# Changing a nanobody against a PH domain-containing protein

The target is a PH domain-containing protein from Gammaproteobacteria.

Target sequence: MKLRWSDRSTDDLAEIYWYIARNNPQNAKQWVDKLRKRARDAAHSALIGRIVPELGQADIREVFVEHYRIVYRVEDDGISVLTVFEGHRVLKL

Starting nanobody, numbered sequentially: QVQLVESGGGLVQPGGSLRLSCAASGFTFSKHYMTWVRQAPGKGPEWIAVILPRGSTLRTDSTKGRFTISRDNAKNTLYLQMTSLKPEDTALYYCAKLDFSEGELYIDYRGPGTQVTVSS

Structure prediction before any mutation:
């Protein structure tokens, strides 16, 4: 099962890391690892994530870690993470 | 071989401005996160700002918006524009190439730095 991170989703993780790490670098790493682990779990069962309601496309799904949304595309051999962001923000692909 | 060479430091009066440059070679500059870090005597390193490959920036609160990081990917050059300089900004300033892997952002290589001294 392959897990791929788009350039945008990698930048999203780095931004999440940066804003947490200013006060607590260990917590920042733990949060990013939690997001990465959730994405790995989704790669093993890609249809467990719900269809992203903003898009309604069966191959674009999301899973959550608390208020963070992990949006991914279902592929034949795994997933590609498209973006990671806080759920109060507007989804832009 | 990775090389980072800073320039533009010097002595400046309080309230003054400086623009630091960092010439980069030996890697694909446009694909890497870059940062400026400063270190004052007797203090630990302080990250000032990070710039992402596509130009988005992340700053610290400590400079209160007085410092702006930028990059010119065509020239493989990183910049730090410093304004309203204060004596507490006196430090060795160096640029660094960052990697983001294994859930954390870390310095992969850094330059020797350029000294900024803010004094009357």
């Amino acid at each position: 099962m392959k897990l791929r991170w788009s350039d945008r989703s990698t930048d999203d993780l780095a931004e999440i890391y940066w804003y947490i790490a200013r006060n607590n670098p260990q917590n920042a790493k733990q949060w990013v690892d939690k997001l990465r682990k959730r994405a790995r779990d989704a790669a093993h069962s890609a249809l467990i994530g719900r269809i992203v309601p903003e898009l309604g496309q069966a191959d674009i799904r999301e899973v959550f870690v608390e208020h963070y949304r992990i949006v991914y595309r279902v592929e034949d051999d795994g997933i590609s993470v498209l973006t990671v962001f806080e759920g109060h923000r507007v989804l832009k692909l | 071989q990775v090389q980072l060479v800073e320039s533009g430091g010097g002595l400046v009066q309080p309230g003054g401005s400086l623009r630091l440059s960092c010439a980069a070679s030996g890697f694909t500059f446009s694909k890497h996160y870059m940062t400026w870090v400063r270190q004052a005597p007797g203090k630990g390193p302080e990250w000032i700002a990070v710039i992402l490959p596509r130009g988005s920036t992340l700053r610290t609160d400590s400079t209160k918006g007085r410092f702006t990081i930028s990059r010119d990917n065509a020239k493989n050059t990183l910049y730090l524009q410093m304004t309203s300089l204060k004596p507490e900004d006196t430090a060795l300033y160096y640029c660094a190439k960052l990697d983001f892997s294994e859930g954390e952002l870390y310095i992969d290589y850094r330059g020797p730095g350029t000294q900024v001294t803010v004094s009357s």

Every structure and binding outcome here is predicted by computation, and none is measured.

## Step 1: G to L at position 103

The binder's G103, in CDR3, only grazes target Y17, K29, V32, D33 and R36. With leucine, the modelled complex seems about as tightly bound, so the starting design remains the parent sequence. L103 rests against target K29, V32 and D33, while its loop neighbors gain some contacts and lose others, perhaps cancelling any benefit.

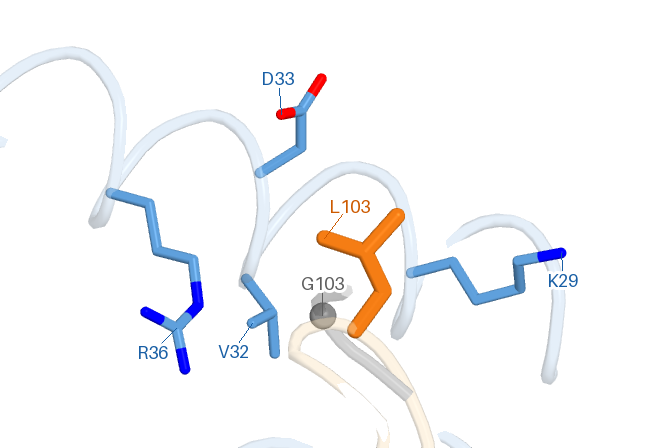
G to L at position 103, with the old residue gray, the new one orange, and target K29, V32, D33 and R36 blue. The close-ups each come from a single predicted structure, whose polar contacts are dashed; a bond that most other predictions lack is treated as absent in the text.

## Step 2: L to R at position 52

In CDR2, L52 lies against target D11. From what the model says, arginine likely diminishes binding sharply, and leucine stays. No reliable pose emerges, so contacts cannot explain the loss, though an acidic neighbor is evidently no guarantee that a positive charge will fit.

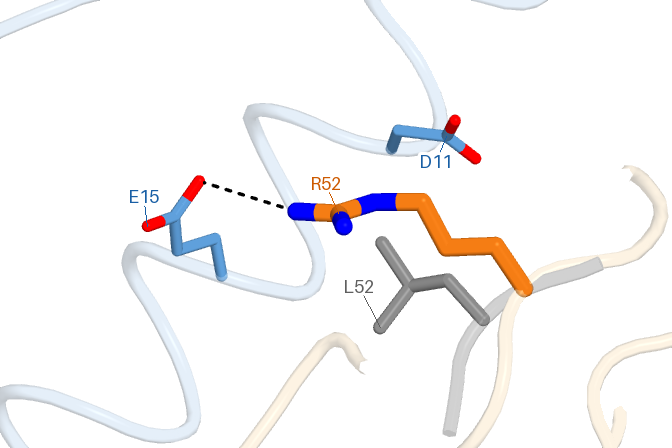
L to R at position 52, with target D11 and E15.

## Step 3: S to R at position 56

S56, also in CDR2, has no consistent contact with the target. The prediction places arginine above the parent sequence, and the change is carried forward. R56 forms salt bridges with target D12 and E15 and leans on D11. Pairing with this acidic stretch of helix probably outweighs repulsion from the nearby target R8.

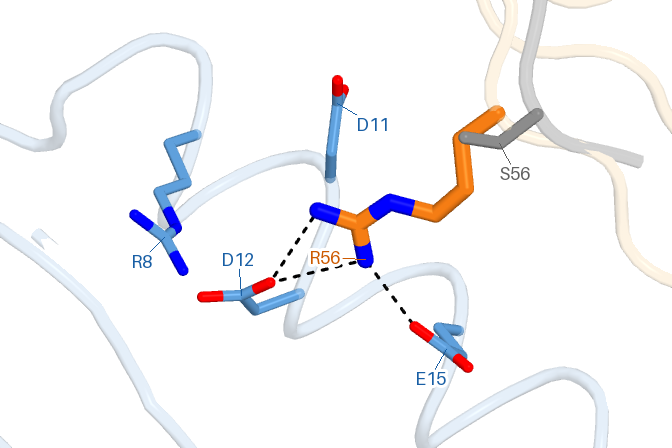
S to R at position 56, with target R8, D11, D12 and E15.

## Step 4: P to I at position 53 and E to I at position 104

P53 in CDR2 brushes target D11, while E104 in CDR3 lies against target Y17 and K29. After both changes, the binder is predicted to bind tighter, and both join the parent sequence. The isoleucines keep much the same contacts, and binder F100 now reaches target V32. A nonpolar side chain may better suit the ring of Y17 and the hydrocarbon stem of K29, or losing proline may relax CDR2. Neither change can take the credit alone.

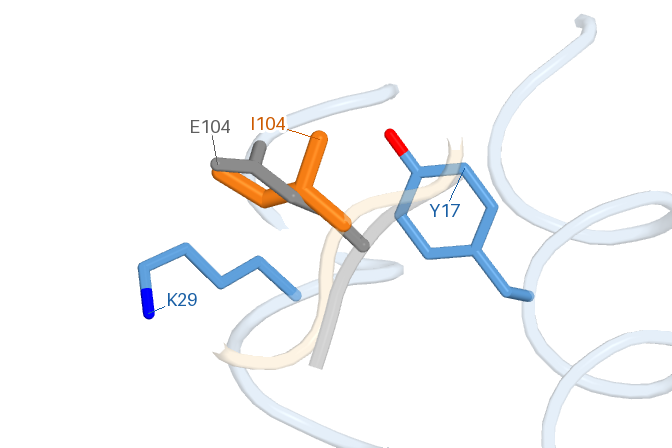
E to I at position 104, with target Y17 and K29.

## Step 5: R to Y at position 59 and G to N at position 103

R59 in CDR2 skims target W18 and Y19, and binder G103 still makes only glancing contacts. With both changes, the modelled complex seems about as tightly bound, and the parent sequence stands. Y59 scarcely reaches target W18 and R22. N103 meets target V32 and hydrogen-bonds to D33 and R36, but losses elsewhere, including the backbone hydrogen bond from binder E102 to target K29, may offset this.

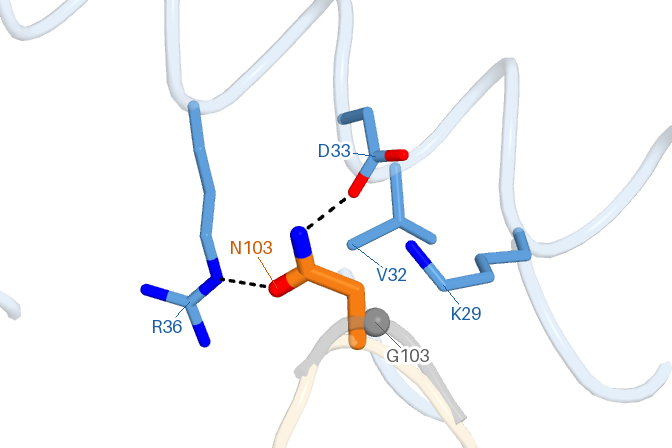
G to N at position 103, with target K29, V32, D33 and R36.

## Step 6: V to M at position 50

V50 in CDR2 sits against target W18. According to the model, methionine likely diminishes binding, so valine is retained. M50 still meets W18, but contacts shift around target T10 and D11, and binder R56 no longer leans on D11. The longer side chain may nudge the binder out of its preferred fit.

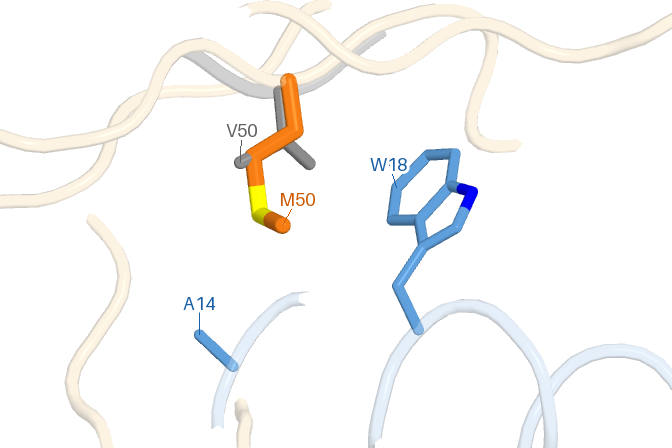
V to M at position 50, with target A14 and W18.

## Step 7: L to K at position 52

The binder's L52 still rests on target D11. The prediction places lysine far below the parent sequence, and it is discarded. As with arginine, there is no dependable pose to inspect. Together, the two results suggest that this position needs compact nonpolar packing and cannot house a long, positively charged side chain.

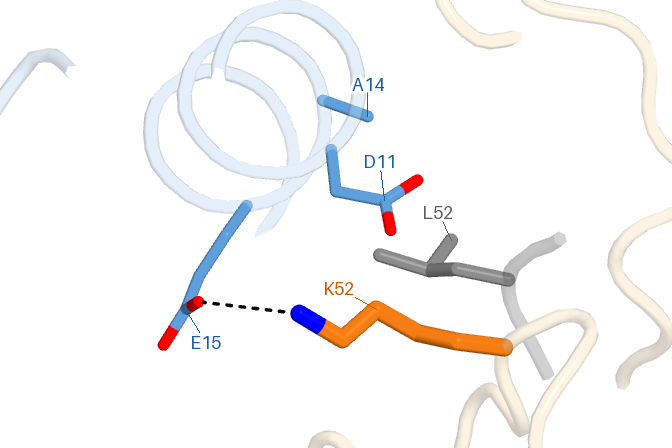
L to K at position 52, with target D11, A14 and E15.

## Step 8: R to F at position 56

R56 pairs with target D12 and E15, touches D11 and lies near R8. After the change to phenylalanine, the binder is expected to bind much more loosely, so arginine stays. F56 only grazes target E15. A neutral ring cannot replace the salt bridges, which supports their being the source of arginine's advantage.

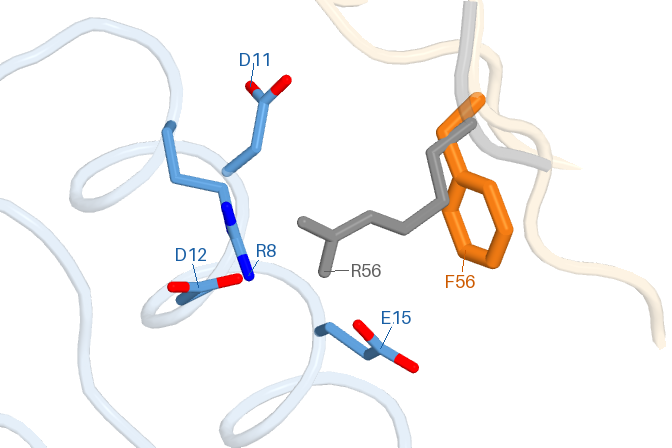
R to F at position 56, with target R8, D11, D12 and E15.

## Step 9: R to A at position 54 and F to Y at position 100

R54 in CDR2 lies against target D7 and the like-charged R8. F100 in CDR3 covers target L13, A14, Y17 and V32. With both changes, the modelled complex seems far more loosely bound, and neither is kept.

A54 makes a backbone hydrogen bond to target D11. Y100 contacts target T10, L13 and A14 and hydrogen-bonds to the A14 backbone, but leaves Y17 and V32. Binder E102 also loses its bond to target K29. The hydroxyl may displace the ring from its hydrophobic patch, or alanine may be too small; the effects cannot be separated.

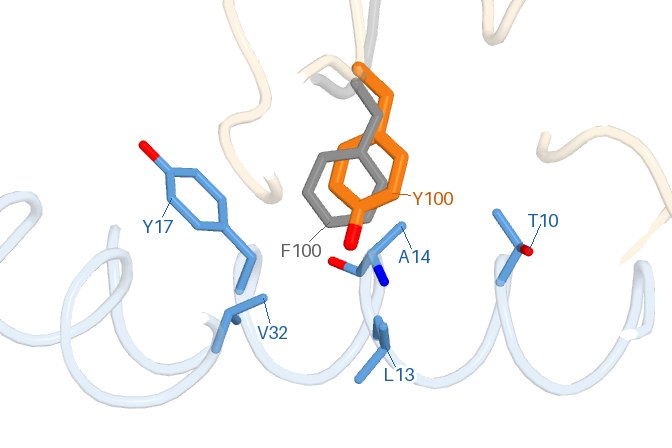
F to Y at position 100, with target T10, L13, A14, Y17 and V32.

## Step 10: R to L at position 54

The binder's R54 again starts against target D7 and R8. The model indicates that leucine likely enhances binding, and it enters the parent sequence. L54 keeps both contacts and adds a backbone hydrogen bond to target D11. Nearby, binder L52 reaches target A14, and binder I53 reaches target D7. Leucine probably preserves the packing while relieving charge repulsion with R8.

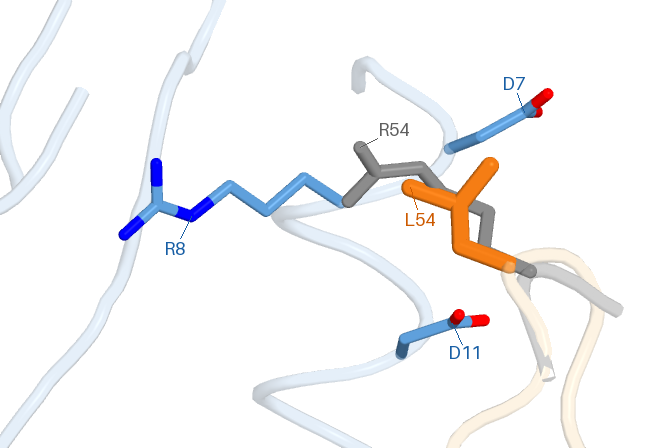
R to L at position 54, with target D7, R8 and D11.

## Step 11: I to H at position 53

I53 now touches target D7 and hydrogen-bonds through its backbone to D11. Predicted binding with histidine falls below that of the parent sequence, so isoleucine remains. H53 hydrogen-bonds to target D11 but gives up the D7 contact and the backbone bond, apparently a poor exchange.

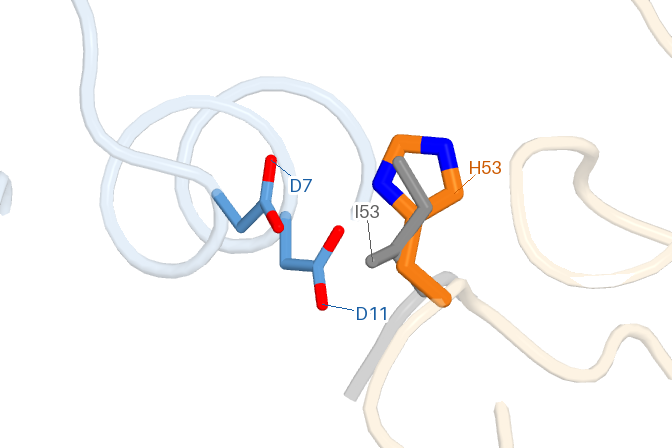
I to H at position 53, with target D7 and D11.

## Step 12: Y to L at position 33

Y33 in CDR1 hydrogen-bonds to the target backbone at T10 and D11 and to the D11 side chain, and presses against D11 and A14. After the change to leucine, the binder is predicted to bind tighter, and this becomes the parent sequence.

L33 hardly touches target A14, and some CDR2 contacts disappear. However, binder I53 settles onto target T10 and D11, and binder S101 gains a backbone hydrogen bond to target R36. Removing the bulky ring may let the surrounding loops seat better.

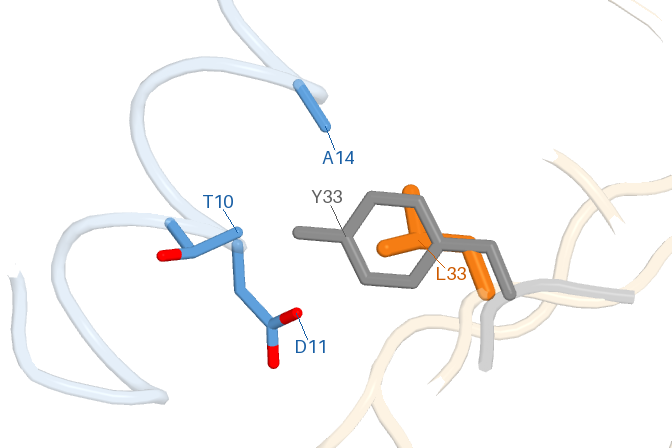
Y to L at position 33, with target T10, D11 and A14.

## Step 13: I to F at position 104

I104 lies against target Y17 and K29. With phenylalanine, the modelled complex seems about as tightly bound, and isoleucine stays. F104 keeps those contacts and extends to target Q26, suggesting that isoleucine already covers the useful surface.

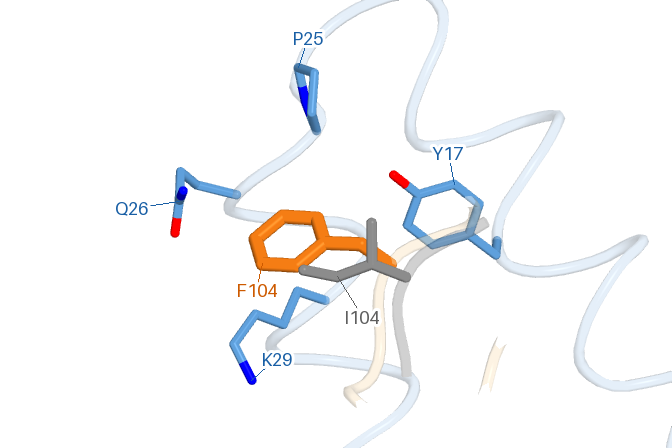
I to F at position 104, with target Y17, P25, Q26 and K29.

## Step 14: L to I at position 105

L105 in CDR3 rests on target Y17. From what the model says, isoleucine likely has little effect on binding, so the parent sequence is unchanged. I105 touches target A14 as well as Y17. Either branched hydrocarbon seems adequate beside the aromatic ring.

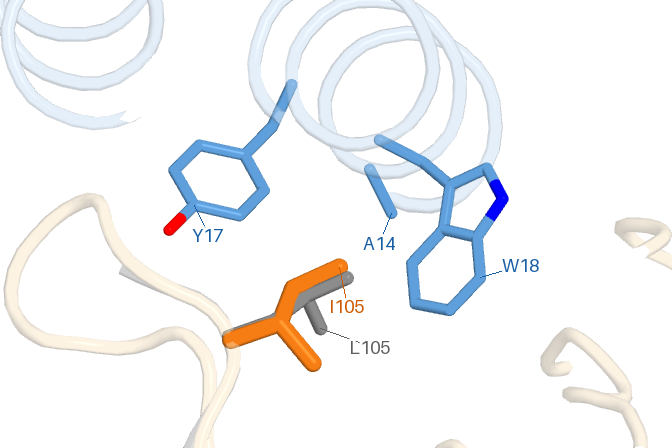
L to I at position 105, with target A14, Y17 and W18.

## Step 15: L to D at position 105

The starting point is again L105 against target Y17. The prediction places aspartate below the parent sequence, and leucine is kept. D105 makes no stable contact, and the binder also loses the links from its R56, T60 and S101 to target D12, W18 and R36, respectively. A short, charged side chain probably favors water over the ring, unsettling the wider interface.

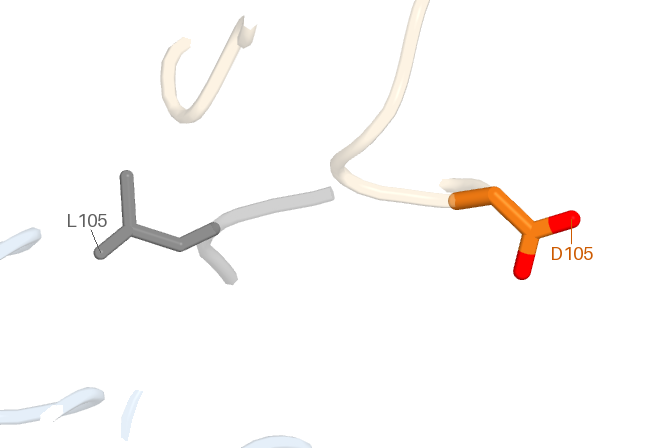
L to D at position 105, with the old binder laid onto the new pose and no target residue close enough to draw.

## Step 16: I to N at position 53

I53 now contacts target D7, T10 and D11, with a backbone hydrogen bond to D11. After the change to asparagine, the binder is expected to bind more loosely, and isoleucine stays. N53 adds a hydrogen bond to target D11 but loses D7 and T10. As with histidine, a polar bond seems not to repay the lost packing.

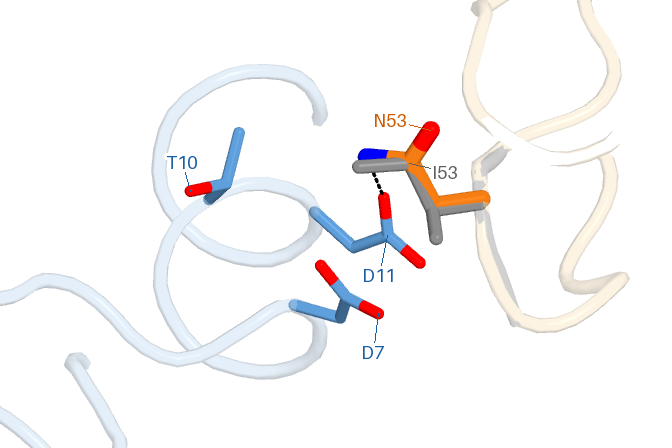
I to N at position 53, with target D7, T10 and D11.

## Step 17: G to S at position 55

G55 in CDR2 just brushes target D11. With serine, the modelled complex seems about as tightly bound, and glycine is retained. S55 has no lasting target contact, which probably explains the indifference.

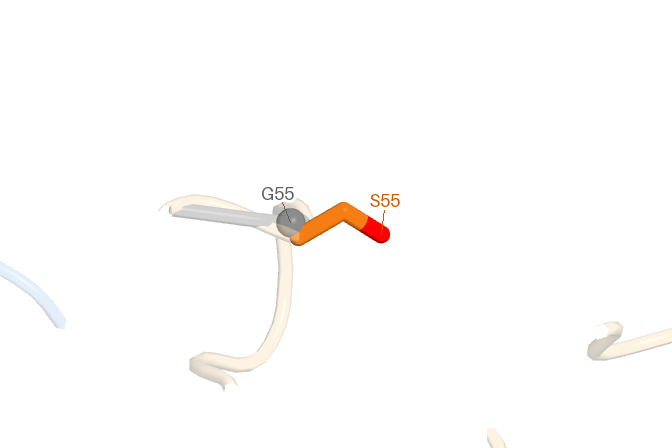
G to S at position 55, with no target residue close enough to draw.

## The resulting design

The best design carries Y to L at position 33, P to I at position 53, R to L at position 54, S to R at position 56 and E to I at position 104. Its predicted binding is far better than that of the starting nanobody, and its interface is modelled with confidence.

Final sequence: QVQLVESGGGLVQPGGSLRLSCAASGFTFSKHLMTWVRQAPGKGPEWIAVILILGRTLRTDSTKGRFTISRDNAKNTLYLQMTSLKPEDTALYYCAKLDFSEGILYIDYRGPGTQVTVSS

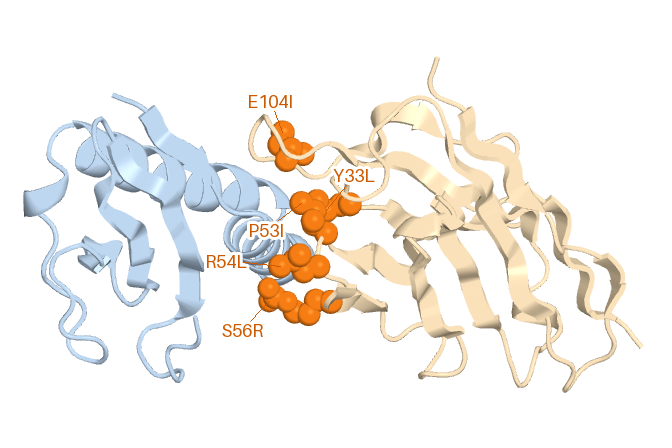
The final complex, with the target pale blue, the binder pale orange and the side chains that differ from the start as orange spheres.

## What this target wants from a binder

Along the target's acidic helix, the predictions favor arginine at binder position 56, where it reaches target D12 and E15. At binder positions 52 to 54 they favor leucine, isoleucine and leucine, packed around target D7 to D11, with the binder's backbone supplying hydrogen bonds. At position 33, leucine is preferred to tyrosine.

The favored design also covers the target's hydrophobic surface. Binder W47, V50, L58 and T60 surround target W18, while binder F100, I104 and L105 gather at target Y17. Phenylalanine at 104 or isoleucine at 105 serves about equally well, and added contacts at 103 bring no evident gain.

The predictions argue against positive charge at binder positions 52 and 54, histidine or asparagine at 53, methionine at 50, phenylalanine at 56, aspartate at 105, and alanine at 54 combined with tyrosine at 100.